# Side-chain changes in a minibinder against protein adenylyltransferase

The target was a protein adenylyltransferase, with the sequence: MTSRDEILDLLKSIKSDLTSRYKVRSIGLFGSFARMEGRTDSDVDLLVDFCEGADLFDLIELSDYPEEKIGRHVDLATPRAHRPEIRDGIYRDVVYA

The starting binder had the sequence: MSPEEEDRIINQIVDAAAAVMEKRGKKPMTRRRLKMLVRQFVAEKGGSKAYMMRFLADLRRYA

Predicted complex (target, then binder):
Amino acid sequence: MTSRDEILDLLKSIKSDLTSRYKVRSIGLFGSFARMEGRTDSDVDLLVDFCEGADLFDLIELSDYPEEKIGRHVDLATPRAHRPEIRDGIYRDVVYA
Amino acid sequence: MSPEEEDRIINQIVDAAAAVMEKRGKKPMTRRRLKMLVRQFVAEKGGSKAYMMRFLADLRRYA
Repeated sequence: MTSRDEILDLLKSIKSDLTSRYKVRSIGLFGSFARMEGRTDSDVDLLVDFCEGADLFDLIELSDYPEEKIGRHVDLATPRAHRPEIRDGIYRDVVYA
Repeated sequence: MSPEEEDRIINQIVDAAAAVMEKRGKKPMTRRRLKMLVRQFVAEKGGSKAYMMRFLADLRRYA
């Protein structure tokens, strides 16, 4: 069973690639896995903040990379994609790699 | 800008982005997934009409 700590360890292991290849400034886990409530059918929710120079195609290519490494469906969120009240909940849950 | 106007511009950006992806030989992606990524990206850039129209024009030059 995939756990929060297993996902975080994997994210840490690929963090240099995330930075150099996809211009990721920070990446964090939120949602059910961050709260240690993940189930066999749960998606992995990742919060991604990009460096200033990132373009649309960096985001597009990143959307597939964590799924390949984790072996689960990944939902990417960016800091400004959600309404403020939902965003606050994400930041309360988030665990950064 | 109205939600309807924003959606029309977003759809045009999606079309242009899809064309660039095809030209670059990128793996096919569903339109729904591409539209979601476009919305996230535009939101990160502030989401102004001026930005969206400039971004659209830039994409069309490469398509």

All structures and effects on binding reported here came from computation, and none was measured in an experiment.

## Q40N

Relative to the starting design, Q40N gave a binder of about equal predicted affinity. In the binder's second helix, Q40 had hydrogen-bonded to the backbone of target L76. The shorter asparagine bonded instead to the backbone and side chain of target T78, and stayed against target A81. Elsewhere, binder R33 exchanged its salt bridge with target D64 for a bond to the backbone of target V74. One polar arrangement apparently substituted for another, and the change was not kept.

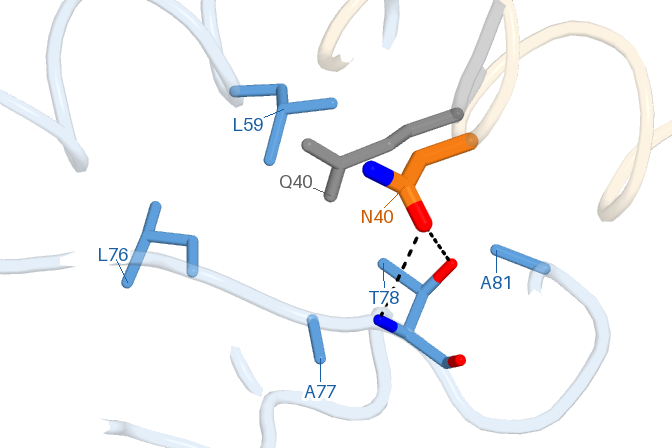
Q40N, with the old side chain in gray, the new one in orange, and target L59, L76, A77, T78 and A81 in blue. These views use one predicted model apiece and draw its polar contacts as dashes; the text goes by what most predictions agree on, which may be fewer bonds.

## A17I

Where A17I was made, predicted affinity slipped. A17, in the binder's first helix, had only grazed target L56 and F57. The isoleucine design could not be placed reliably on the target, so crowding by the branched side chain remained only a possible explanation. Alanine was retained.

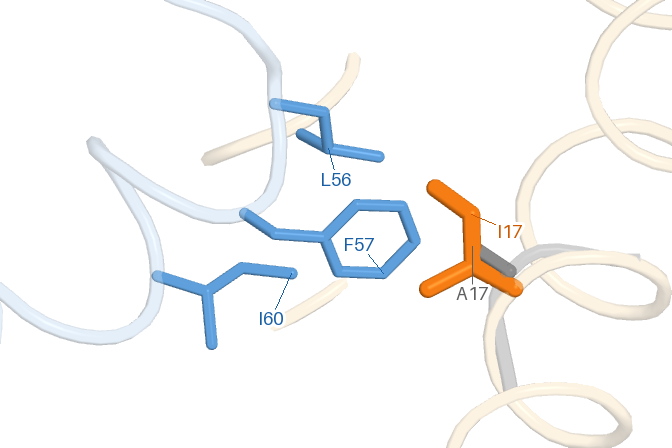
A17I laid onto the earlier design's pose, beside target L56, F57 and I60.

## V38Y

With V38Y applied, binding was expected to weaken. V38, in the binder's second helix, had rested against target L56. No dependable bound structure emerged with tyrosine, whose large ring and hydroxyl may have been ill suited to a compact hydrophobic contact. The change was dropped.

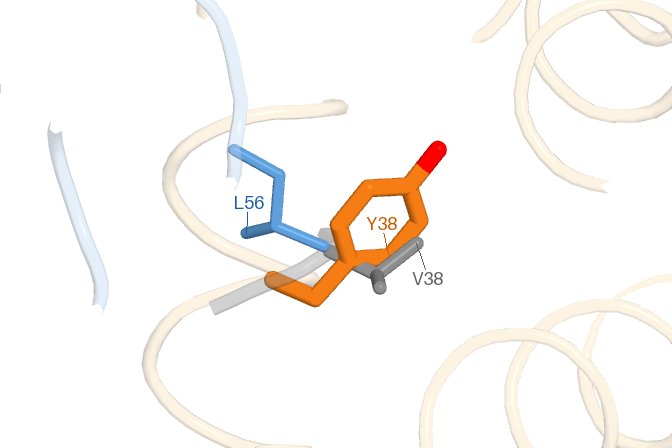
V38Y beside target L56.

## F55H

The comparison of F55H with the best design so far, still the starting sequence, predicted similar binding. In the binder's third helix, histidine kept the phenylalanine's contact with target L56 and also reached target D55. The binder shifted as a whole: its V20 and K26 met target I60, and its R24 paired with target E61. Meanwhile binder M21 left target F57, and binder R33 lost its links to target D64 and the S63 backbone. These gains and losses seemed to cancel, and F55 stayed.

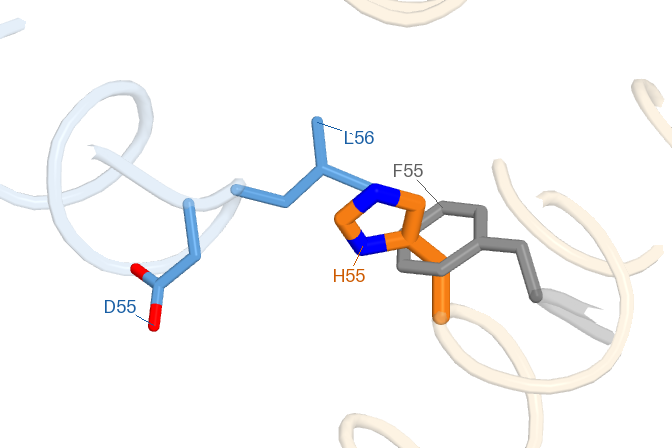
F55H with target D55 and L56.

## A43E

A43E produced a binder modelled as equivalent to the best design so far. A43, in the binder's second helix, had brushed target R80 and A81. Glutamate settled against A81 but formed no salt bridge with the arginine, and binder E44 lost contact with target P79. A nearby opposite charge thus did not guarantee an ion pair. The change was not adopted.

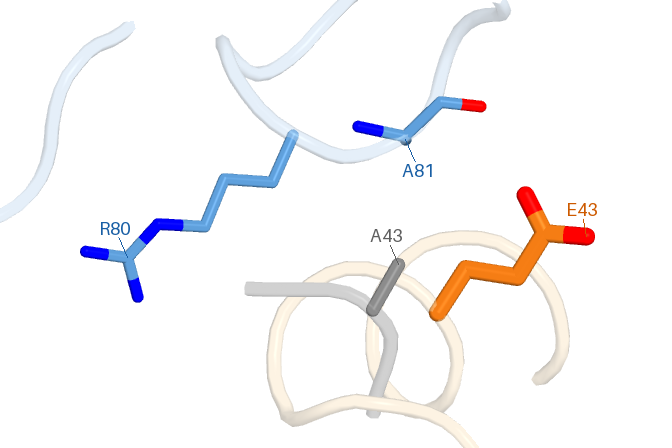
A43E near target R80 and A81.

## R33N/L37I

Where R33N and L37I were made together, computed affinity fell. In the binder's second helix, R33 had hydrogen-bonded to target S63 and formed a salt bridge with D64, while binder L37 had lain against target L59, I60 and S63. The new design had no trustworthy placement. Asparagine lacks arginine's reach and charge, and isoleucine branches closer to the backbone than leucine, so either or both could have been responsible. Neither was kept.

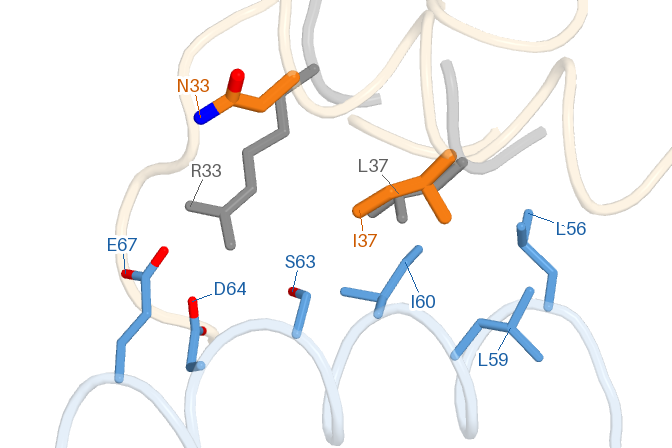
R33N/L37I with target L56, L59, I60, S63, D64 and E67.

## R61K

With R61K applied, binding was predicted to persist essentially unchanged. Neither arginine nor lysine at this position in the binder's third helix made a lasting contact with the target, and the positive charge was conserved. The starting sequence remained the best design so far.

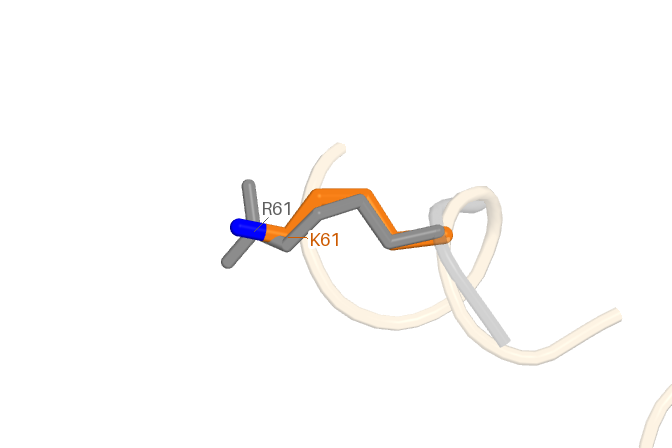
R61K, with no target residue close enough to be drawn.

## A19E

Set against the best design so far, A19E came out about level in predicted binding. This position in the binder's first helix did not engage the target steadily before or after, so the added charge probably faced solvent. The change was not carried forward.

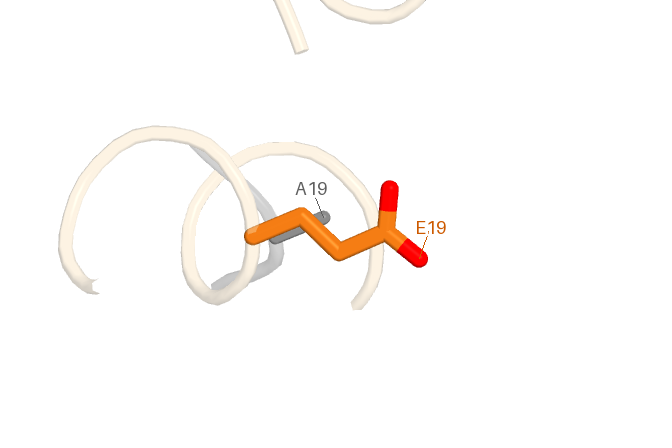
A19E, with no target residue near enough to appear.

## A17L/G46W

Relative to the best design so far, A17L/G46W made a poorer predicted binder. Binder A17 had lain at the fringe of target L56 and F57, and G46, in a binder loop, at the fringe of target R80. No reliable complex was obtained. Leucine may have crowded position 17, as suspected for isoleucine, but replacing a flexible glycine with tryptophan could also have disturbed the loop. Both changes were discarded.

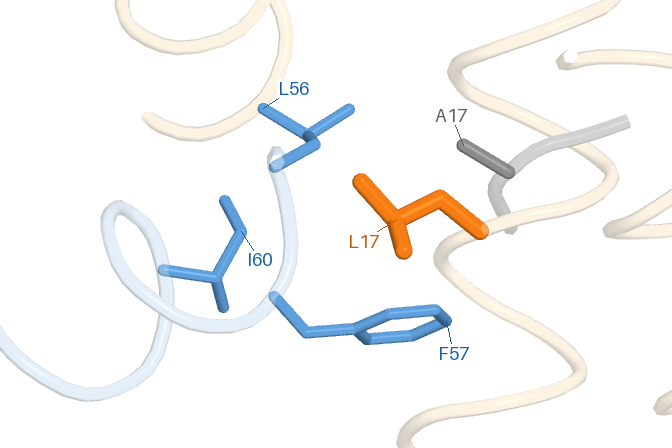
A17L beside target L56, F57 and I60.

## F41W

Where F41W was made, predicted affinity climbed sharply. F41, in the binder's second helix, had contacted target D55 and L56. Tryptophan kept both and extended to target F50, A54 and L59. Binder A17, Q40 and A43 also settled against target F57, L59 and A81, respectively, although binder E44 lost target P79. The larger indole ring probably filled a mostly hydrophobic site that phenylalanine had only partly covered. This became the best design so far, and later designs carried W41.

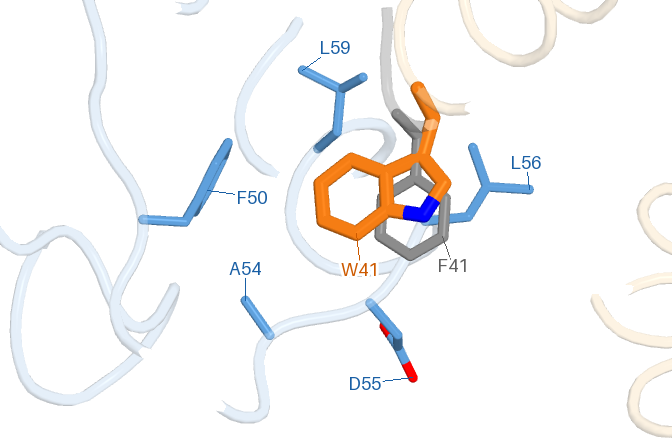
F41W among target F50, A54, D55, L56 and L59.

## K27E/A43L

When K27E/A43L was applied, the expected strength of binding stayed about the same. K27, in a binder loop, had only skimmed target D64, and glutamate there found no stable partner. At binder position 43, leucine lay against target A81 just as alanine now did, so its extra bulk reached nothing new. Neither change was retained.

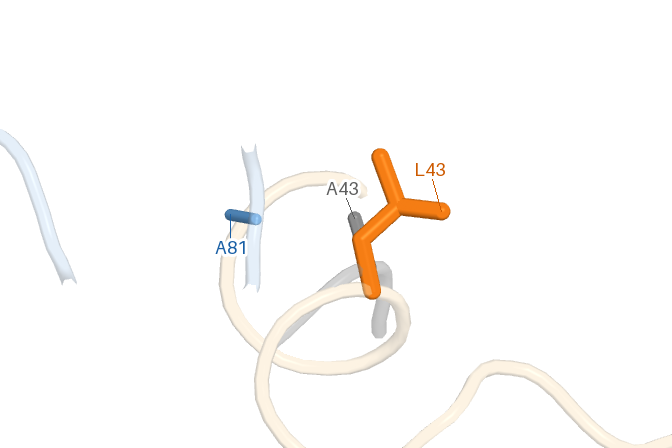
A43L next to target A81.

## A17G/V20L

The comparison of A17G/V20L with the best design so far predicted weaker binding. Both positions, in the binder's first helix, had rested on target F57. Leucine preserved that contact, whereas glycine left little of it. Losing alanine's methyl group, along with glycine's poor fit to helices, was a plausible cause, though an effect of V20L could not be excluded. The pair was set aside.

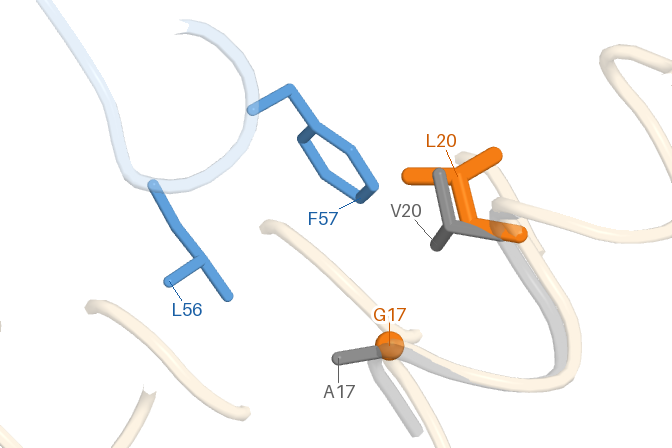
A17G/V20L with target L56 and F57.

## R33K

R33K gave a binder predicted to match the best design so far. Lysine kept the salt bridge with target D64 but lost arginine's hydrogen bonds to the side chain and backbone of target S63. This suggested that those bonds added little while a long, positively charged side chain remained. The binder kept R33.

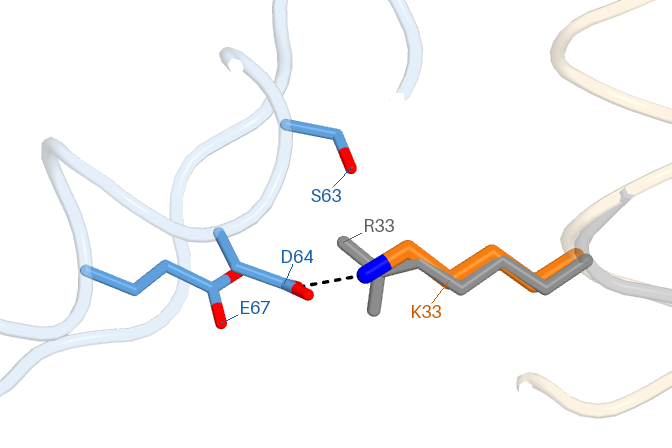
R33K facing target S63, D64 and E67.

## E44Q

Where E44Q was made, modelled affinity dropped steeply. E44, in the binder's second helix, had lain against target T78 and R80, hydrogen-bonding to T78 and to the backbone of R80 and A81, and forming a salt bridge with R80. Of these interactions, glutamine kept only the packing with T78. Binder Q40 also left target L59 and gained a backbone hydrogen bond with target T78.

Because glutamine is nearly the same size as glutamate, the result pointed to the charged carboxylate, whose hold on this target loop seemingly outweighed any repulsion from nearby target D49. E44 was retained.

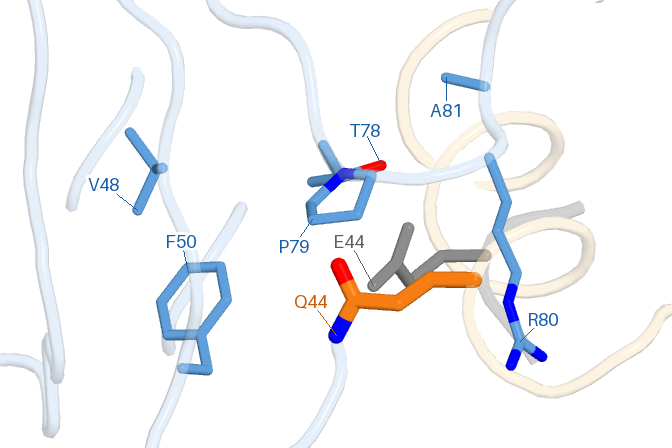
E44Q with target F50, T78, P79, R80 and A81.

## K26H

With K26H applied, binding was expected to hold steady. K26, in the loop after the binder's first helix, had formed a salt bridge with target E61. Histidine instead leaned against target I60 and E61, and this packing may have compensated for the lost ion pair. The change was not taken up.

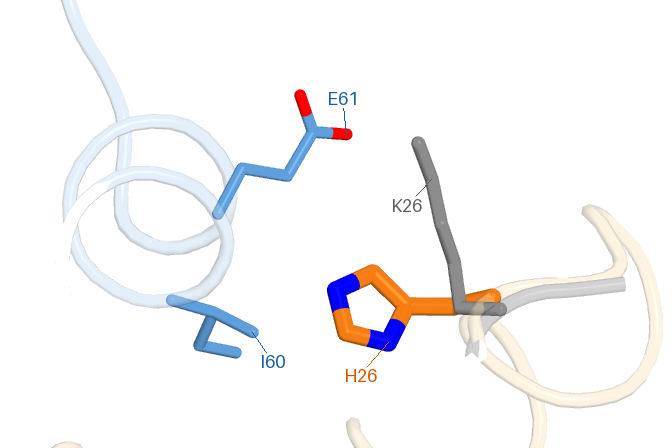
K26H beside target I60 and E61.

## K26R

Set against the best design so far, K26R showed no clear difference in predicted binding. Arginine preserved lysine's salt bridge with target E61, lay along that residue and added a hydrogen bond to the backbone of target I60. The additions brought no evident benefit, perhaps because polar groups must give up water to form such bonds. K26 stayed in place.

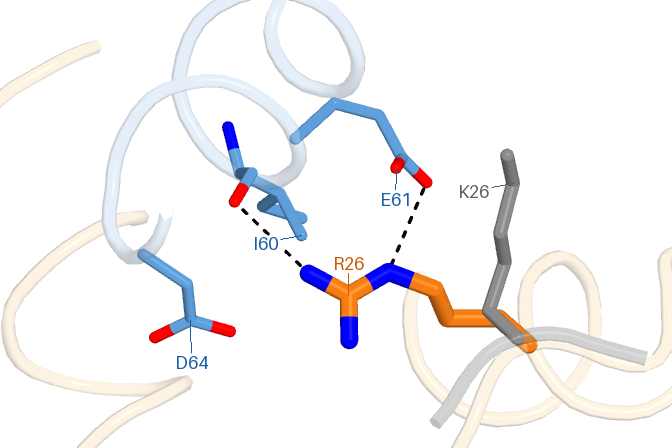
K26R with target I60, E61 and D64.

## E44R

Relative to the best design so far, E44R made a far poorer predicted binder. Arginine formed a salt bridge with target D49 and engaged target F50 through packing and a bond to its backbone, but abandoned glutamate's network with target T78, R80 and A81. Binder A17 and Q40 also lost contact with target F57 and L59, respectively. As with glutamine, relieving the like-charge approach to D49 apparently could not repay the loss of the loop interactions. The change was rejected.

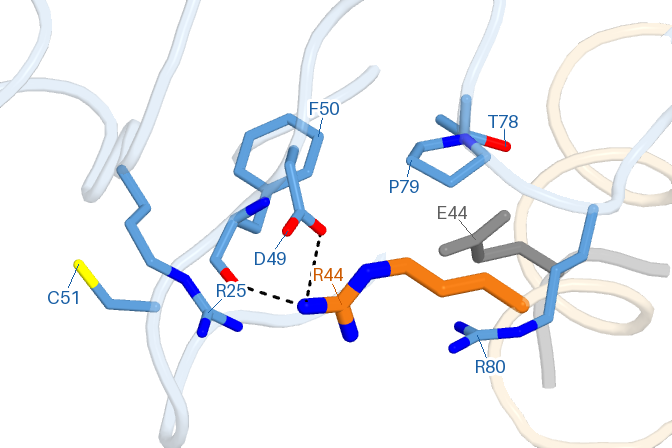
E44R among target D49, F50, T78, P79 and R80.

## Q40L

Where Q40L was made, computed affinity rose greatly. Binder Q40 had touched target L59 and hydrogen-bonded to the backbone of target L76. Leucine gave up that bond and nestled against target L59, L76 and T78. Since asparagine had earlier rearranged the hydrogen bonds to no effect, this site appeared to reward nonpolar burial more than polar pairing. The design with L40 and W41 became the best design so far.

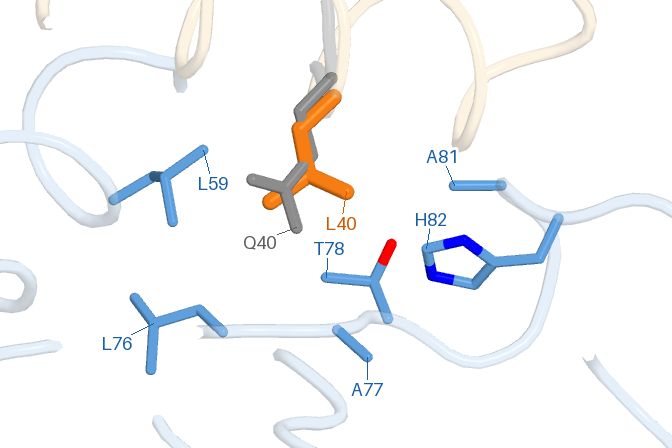
Q40L with target L59, L76, A77, T78 and A81.

## K26M/Y62Q

When K26M/Y62Q was applied, binding was predicted to strengthen. Binder K26 had rested on target E61 and formed a salt bridge with it, whereas the uncharged methionine spread across target F57, I60 and E61. In the binder's third helix, Y62 had made no persistent contact, and glutamine only grazed target F57. The contacts made methionine's hydrophobic packing the likelier explanation, but neither change was tested alone. Both were kept.

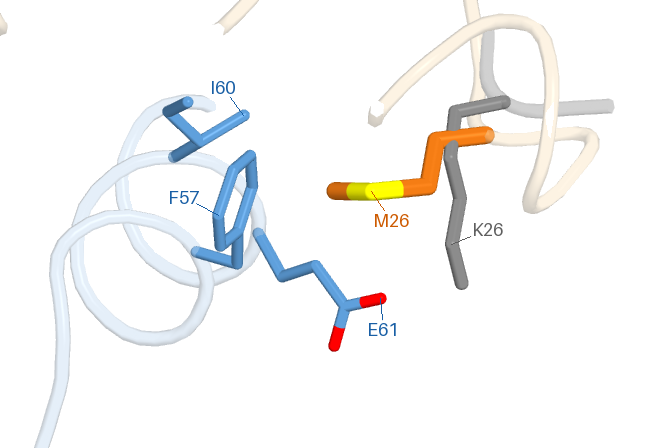
K26M against target F57, I60 and E61.

## The final design

The best design overall carried K26M/Q40L/F41W/Y62Q. Its complex was modelled with confidence, and it was predicted to bind far better than the starting design.

Its sequence was: MSPEEEDRIINQIVDAAAAVMEKRGMKPMTRRRLKMLVRLWVAEKGGSKAYMMRFLADLRRQA

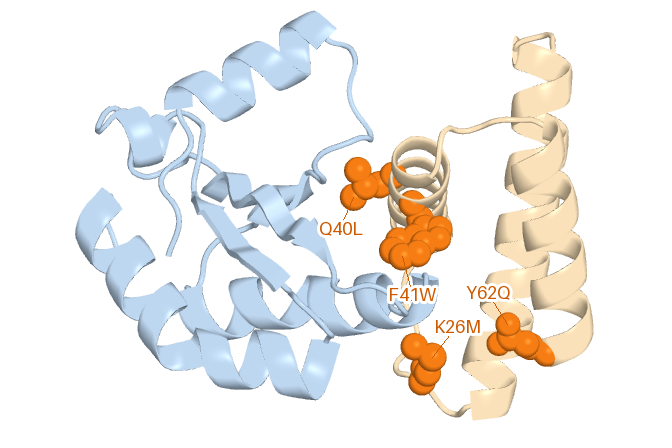
The whole final complex, with the target in pale blue, the binder in pale orange and the side chains that differ from the start as orange spheres.

## What this target wants from a binder

The predictions favored broad hydrophobic contact from the binder's second helix, next to a charged anchor. The largest gains came from tryptophan at binder position 41, spanning target F50, A54, D55, L56 and L59, and from leucine at position 40, covering target L59, L76 and T78. Binder position 44 called for glutamate to hold the target loop at T78, R80 and A81, and both a neutral and a positive replacement were very costly.

Target L56, F57 and I60 formed much of the remaining surface, covered by binder A17, V20, M21, R24, L34, L37, V38, F55 and L59. Alanine was preferred at binder position 17, since designs with larger or smaller residues fared worse, although only isoleucine was tried alone. Methionine at position 26 extended the hydrophobic cover and was favored in combination with Q62. At position 33, either arginine or lysine served to pair with target D64.

The predictions argued against tyrosine at binder position 38 and against the pairs R33N/L37I, A17L/G46W and A17G/V20L. They offered little reward for exchanging one polar contact for another, or for altering peripheral binder positions such as 19, 27, 43 and 61.